Q: One leucine on a helix of the CRISPR-associated endoribonuclease Cas2 sits among the hydrophobic side chains of an 89-residue minibinder.

The target sequence is: MMVVVAYDVNTETPEGRKRLRAVAKISAKYGQRVQNSVFECEVSPSDYLMLVHDLVEVMDQERDSLRMYKLGAKHSSKIEQFGRRRHLPVDDVMLI

The starting binder is: MSYRERLQRELARRVERKARESGDPGLFYAAFLAEAAKESGMELSEEDVAKLLRRLAASPNPVAAFFAIGKIIYVENPEEFIEYVAENV

Modelled complex:
Amino acid sequence: MMVVVAYDVNTETPEGRKRLRAVAKISAKYGQRVQNSVFECEVSPSDYLMLVHDLVEVMDQERDSLRMYKLGAKHSSKIEQFGRRRHLPVDDVMLI
Amino acid sequence: MSYRERLQRELARRVERKARESGDPGLFYAAFLAEAAKESGMELSEEDVAKLLRRLAASPNPVAAFFAIGKIIYVENPEEFIEYVAENV
């Protein structure tokens, strides 16, 4: 199942930047960072539950916003890309 | 403190006791969540349940993880998970 993770965080603070790095590290276990704070993840039902749980644990629910878009199995026709294509590096992905 | 928060805290003690009495708390939590997922229309494979079991068994606070994951299963109305627990514990 394809899930798009959109995470809204204020990166003007060190704390916000640290939370974004944590969100990126968690999301990289399941997918790729396609924008600064947008991740495309391929997950099973249990992986989805763990992904949401781990993201909620590291976010600041008072300051941040997290959105999960569940696209299902046939997601290629639901995502269109224009302009520069980006797959931003994350620590775990870079080491593999 | 809200009624729902008091109810969840009381239920957490009951669920934790039941999990301990089962002899395998991680399996108790994972099996409960798998049944709740089925009731909500989410299919969990045997591999999914095994992953859930491993996560819950390794958690420093398994009952908190149990409620957090259950509310994610019931995302449209997380309070329904609390009621589901009350009816099945």

How do the two meet?

A: That leucine is target Leu49, contacted by the binder's loop residue Met42 and by Ile69, Ile72 and Ile73 of its fourth helix. Binder Leu44 rests against target Pro45, while Asp48, Lys51 and Arg55 of the third helix supply polar contacts. Every structure and every effect on binding here is a computational judgment, not a measurement.

Q: Is Asp48→Leu in the binder likely to hurt the interaction?

A: Yes, it is predicted to hurt badly. Asp48 hydrogen-bonds to target Ser44 and Ser46, including the Ser46 backbone, and lies against Pro45. Leucine's side chain cannot make those bonds, which may be why this design has no reliable pose.

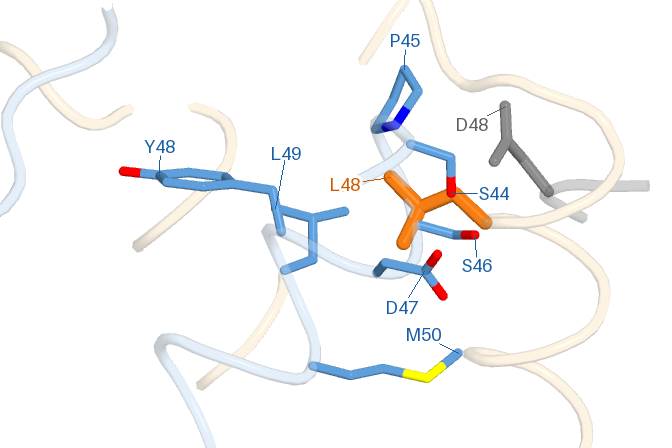
Asp48→Leu is laid onto the earlier pose near target Ser44, Pro45 and Ser46, with the old side chain gray, the new one orange and target residues blue. Dashes in these pictures mark polar contacts in a single prediction; the discussion ignores those that don't recur across predictions.

Q: Is Glu43→Lys something I'd regret ordering?

A: Not really; predicted binding is about the same. This binder loop residue only grazes target Pro45 with either side chain, so reversing its charge seems to disturb little.

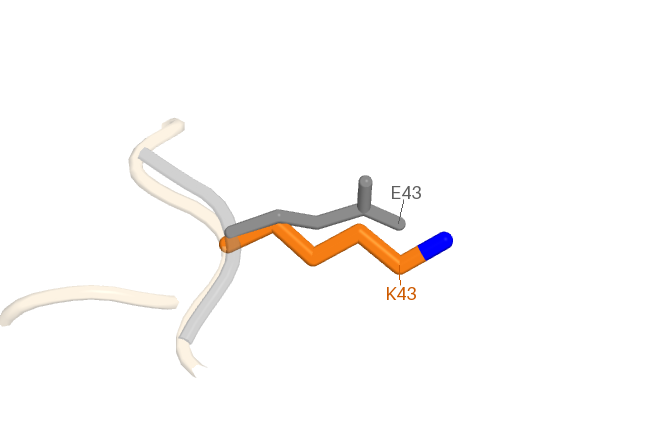
The close-up shows Glu43→Lys, with no target residue near enough to draw.

Q: Which direction does binding move with Lys51→Ile?

A: Downward, in the prediction. Lys51 forms a salt bridge with target Asp47, and with isoleucine the binder's placement becomes uncertain. The likely cost is losing a positive partner for that carboxylate.

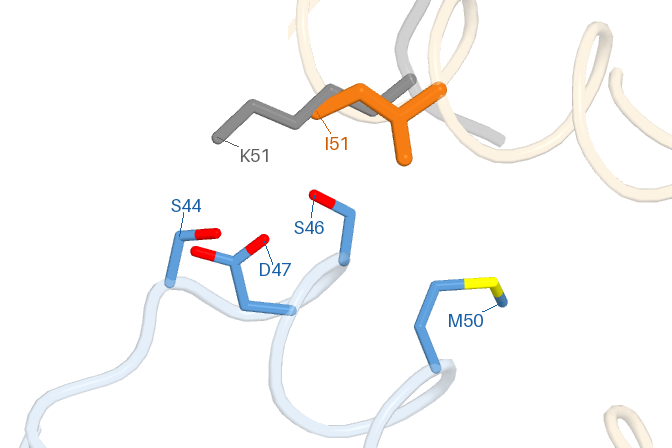
Lys51→Ile appears beside target Ser46, Asp47 and Met50.

Q: Is the Ala68→Gln design worth pursuing?

A: No, it is expected to bind worse. Ala68, on the binder's fourth helix, just brushes target His53. The glutamine design yields no dependable pose, so the contacts do not explain the loss.

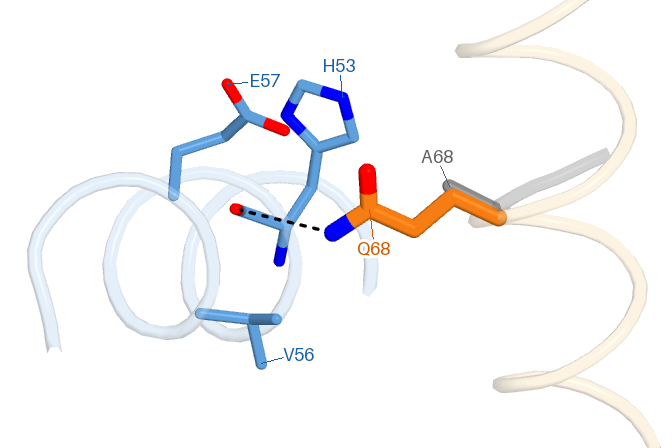
Ala68→Gln is shown with target His53, Val56 and Glu57.

Q: How does Ala68→Ser look for binding?

A: Unremarkable, with computed binding essentially unchanged. Serine turns the faint contact with target His53 into a hydrogen bond. Such a bond may do little more than replace bonds to water, and the starting design remains the current lead.

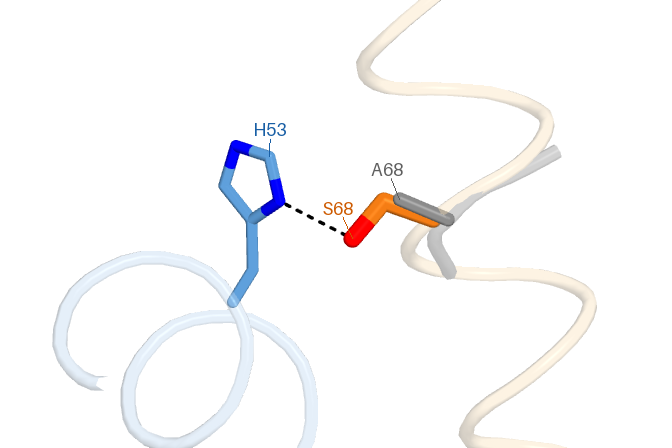
Ala68→Ser sits next to target His53.

Q: In what direction, if any, would Leu53→Ala move binding?

A: Upward, by the prediction, and this design becomes the current lead. Binder position 53, on the third helix, makes no consistent target contact before or after, so contacts cannot account for the gain. A smaller side chain might let the helices settle differently, but that is conjecture.

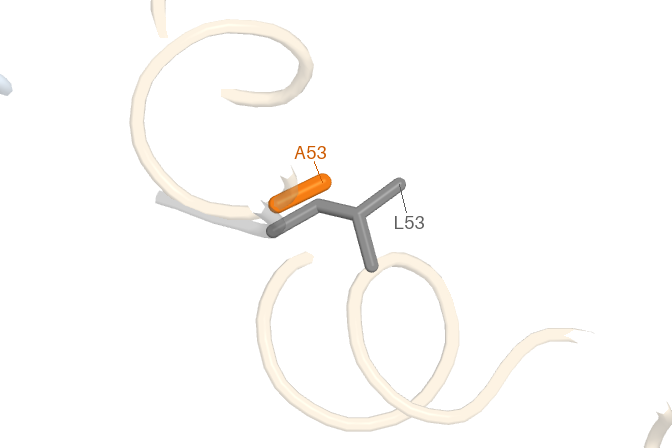
Binder Leu53→Ala is shown with no target residue in drawing range.

Q: With Ala53 carried forward, is Ile69→Tyr likely to hurt the interaction?

A: Yes, the predicted loss is large. Ile69 nestles against target Leu49 and His53, whereas the tyrosine design has no trustworthy placement. A long, rigid aromatic side chain is probably too much for that space.

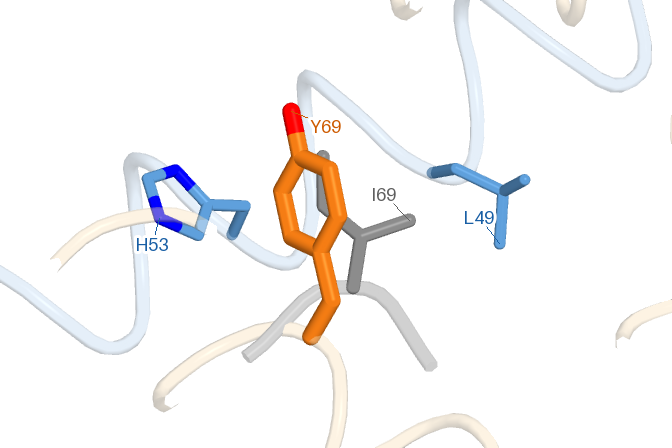
Ile69→Tyr is overlaid on the earlier pose beside target Leu49 and His53.

Q: Would I regret ordering Asp48→Ile?

A: Probably; modelled binding gets far worse. As with leucine, no convincing pose emerges. Neither hydrophobic side chain can accept hydrogen bonds from target Ser44 and Ser46, which suggests that the aspartate's polar contacts anchor this end of the interface.

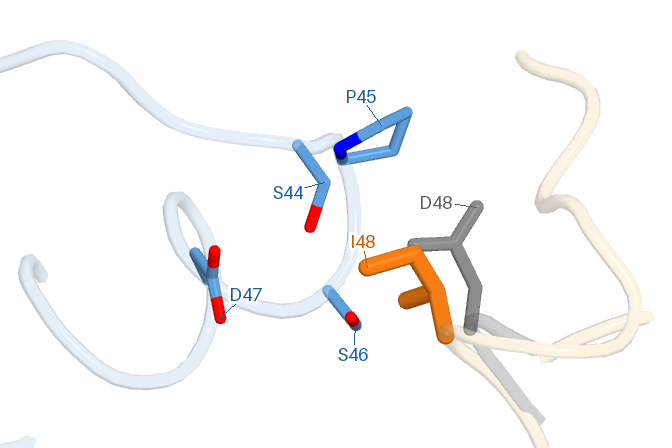
Asp48→Ile is laid onto the earlier pose by target Ser44, Pro45, Ser46 and Asp47.

Q: Which way does binding move with Ile72→Val?

A: Downward, as computed. In the current lead, Ile72 reaches from the fourth helix to target Val52 and His53. Valine touches target Leu49 and Val52 but no longer His53. Being one carbon smaller, it may fill this patch less completely.

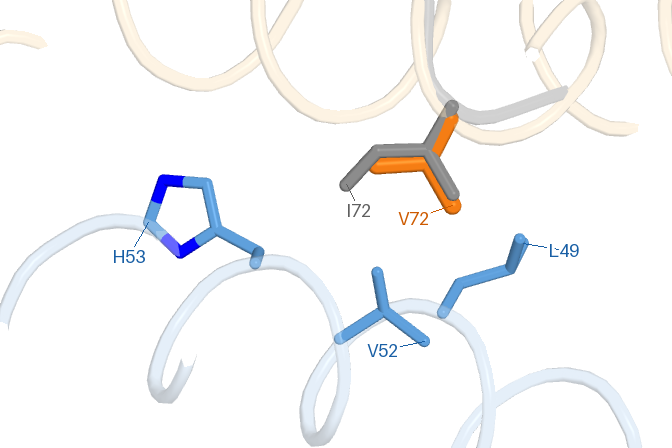
Ile72→Val is drawn with target Leu49, Val52 and His53.

Q: Is Arg55→Tyr worth pursuing for binding?

A: Yes, it is predicted to bind far better, and it joins Ala53 in the current lead. Arg55 lies against target Met50 and forms a salt bridge with Asp54. Tyrosine keeps the Met50 contact, and both packs against and hydrogen-bonds to target His53 and Asp54. A broad ring tipped with a hydroxyl seems to suit this partly greasy, partly polar surface better than a flexible charged chain.

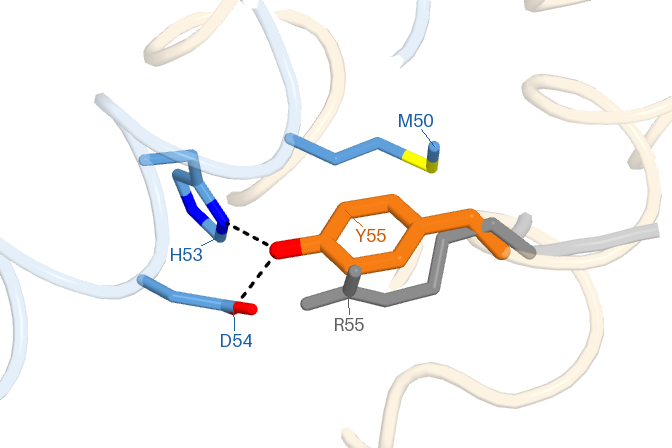
Arg55→Tyr faces target Met50, His53 and Asp54.

Q: How does Leu44→Tyr look?

A: Poor; predicted binding deteriorates. In the binder's loop, Leu44 touches target Pro45, and tyrosine extends that to Ser46 and Leu49. However, binder Met42 loses its own contact with target Leu49. The ring may be displacing a neighbour that serves the site better.

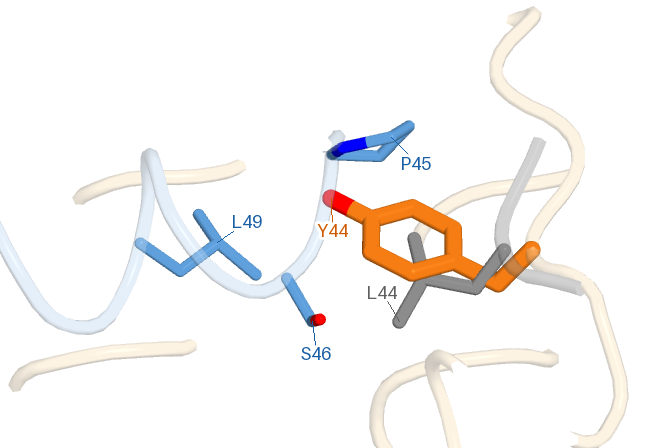
Leu44→Tyr is shown against target Pro45, Ser46 and Leu49.

Q: In what direction, if any, does Arg4→Tyr shift binding?

A: No direction; the prediction stays put. This position on the binder's first helix has no lasting contact with the target as either residue.

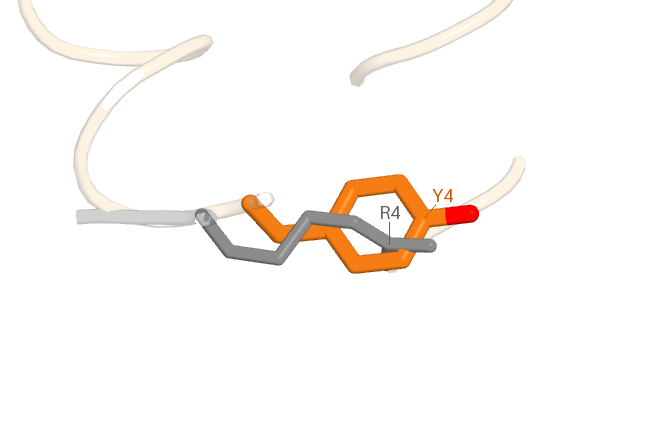
The view shows Arg4→Tyr, with no target residue close enough to include.

Q: Is Ile69→Val likely to hurt the interaction?

A: No, it is expected to stay about the same, and the current lead keeps isoleucine. Valine preserves the contacts with target Leu49 and His53. Position 69 thus appears to tolerate a small trim though not tyrosine's bulk, while the same trim is costly at position 72.

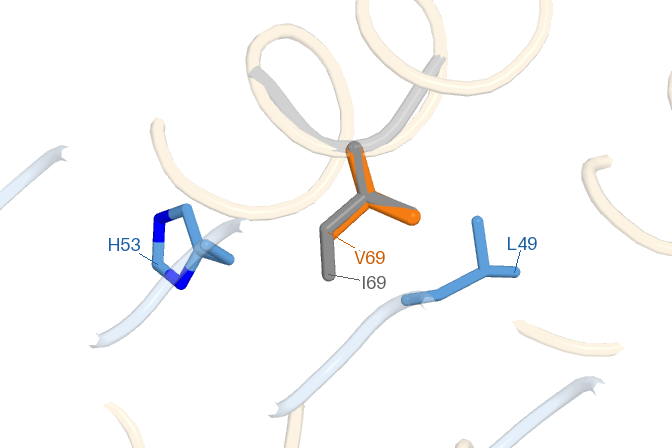
Ile69→Val lies alongside target Leu49 and His53.

Q: Is Tyr55→Thr a mutation I'd regret ordering?

A: Probably; computed binding falls sharply. Threonine still touches target Met50 but loses the packing and hydrogen bonds with His53 and Asp54. It has a hydroxyl too, so tyrosine's advantage presumably lies in the ring's surface and reach.

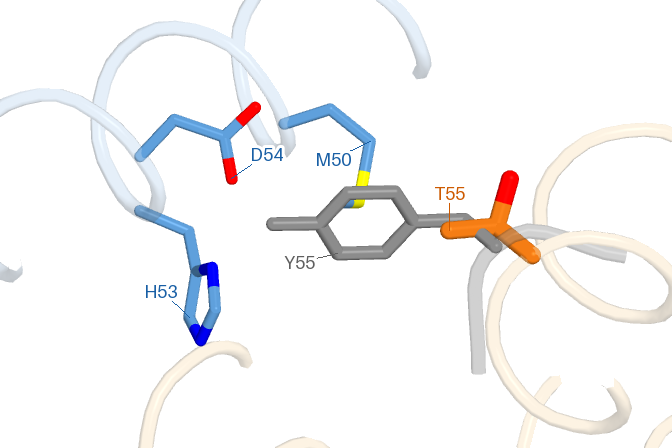
Tyr55→Thr appears with target Met50, His53 and Asp54.

Q: Which direction does binding take with Ala68→Lys?

A: Neither; it stays flat in the prediction, so alanine is kept. Where alanine skims target His53, lysine packs against it and adds a salt bridge to target Glu57. The cost of ordering and desolvating a flexible side chain may cancel that gain. Since lysine fits, size alone is unlikely to explain the glutamine result, though that mutation sits in the starting design.

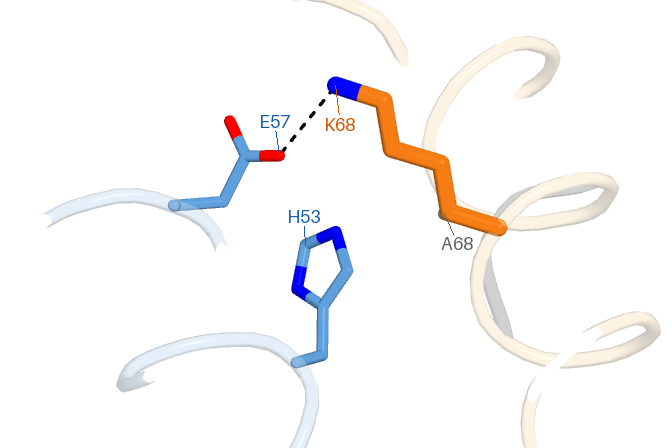
Ala68→Lys is pictured with target His53 and Glu57.

Q: Is the Ile73→Trp design worth pursuing?

A: No, it is predicted to bind far worse. Either residue meets target Leu49 from the fourth helix, but with tryptophan, binder Met42 no longer does. This echoes Leu44→Tyr and suggests that extra bulk disrupts the shared packing around the target's leucine.

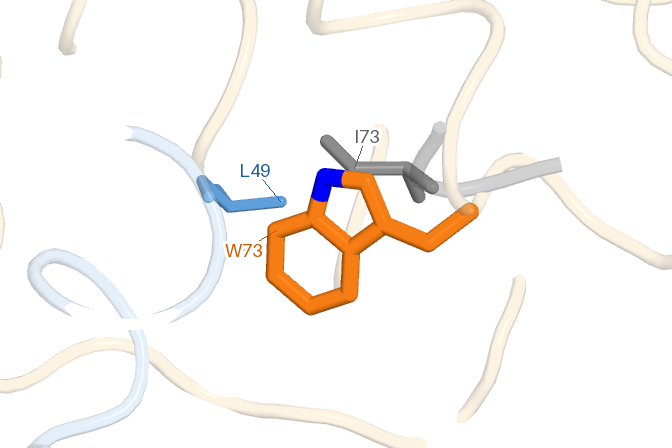
Ile73→Trp is shown beside target Leu49.

Q: How does Ala65→Ser look for binding?

A: Unremarkable; modelled binding holds steady. This fourth-helix position makes only glancing contact with target His53 either way, and the added hydroxyl gains no hydrogen bond to the target.

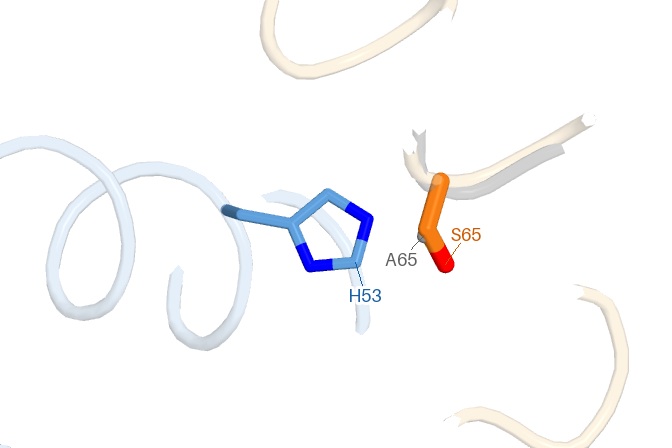
Ala65→Ser is drawn near target His53.

Q: In what direction, if any, would Glu43→Arg move binding?

A: None to speak of, according to the prediction. Arginine, like glutamate and lysine, scarcely reaches target Pro45, so charge at this loop position seems unimportant.

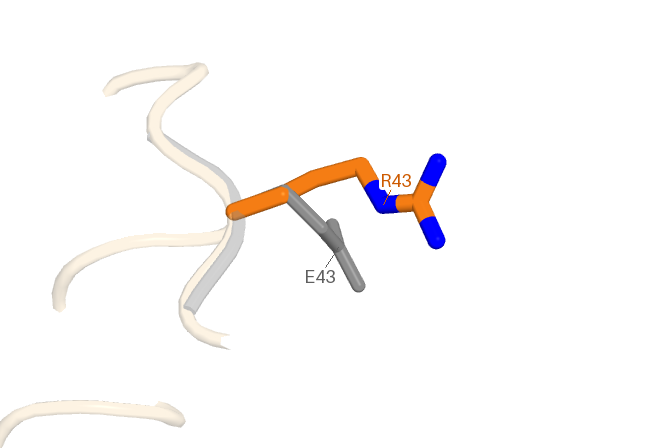
Glu43→Arg is shown with no target residue near enough to appear.

Q: Which design comes out best overall?

A: The one carrying Leu53→Ala and Arg55→Tyr. It is predicted to bind far better than the start, with a confidently modelled interface.

Its sequence is: MSYRERLQRELARRVERKARESGDPGLFYAAFLAEAAKESGMELSEEDVAKLARYLAASPNPVAAFFAIGKIIYVENPEEFIEYVAENV

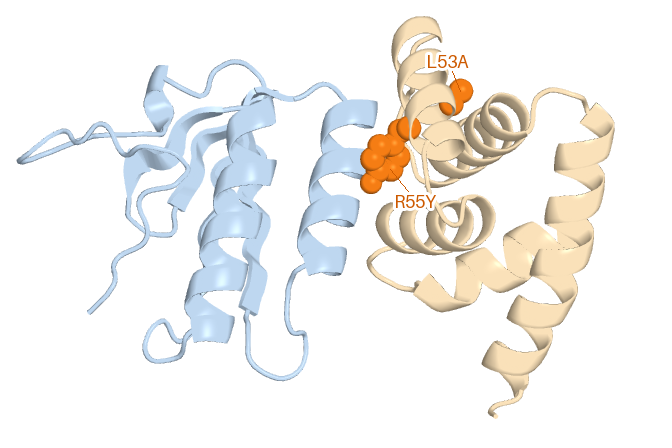
The whole final complex shows the target in pale blue and the binder in pale orange, with binder Ala53 and Tyr55 as orange spheres.

Q: What does this target want from a binder?

A: The predictions favor a snug hydrophobic centre with specific polar partners on either side. At the centre, binder Met42, Ile69, Ile72 and Ile73 surround target Leu49, and binder Leu44 covers target Pro45. Medium-sized aliphatic side chains suit this region, with valine acceptable at 69 but isoleucine preferred at 72.

On one side, they favor binder Asp48 for hydrogen bonds to target Ser44 and Ser46, and binder Lys51 opposite target Asp47. On the other, they favor binder Tyr55 spanning target Met50, His53 and Asp54. Alanine is preferred to leucine at binder position 53, for reasons the contacts leave open.

The mutations at binder positions 4, 43 and 65 bring no predicted gain, nor do the extra polar contacts at 68. The predictions argue against hydrophobic replacements at 48 and 51, a short side chain such as threonine at 55, glutamine at 68, and bulky aromatics at 44, 69 and 73.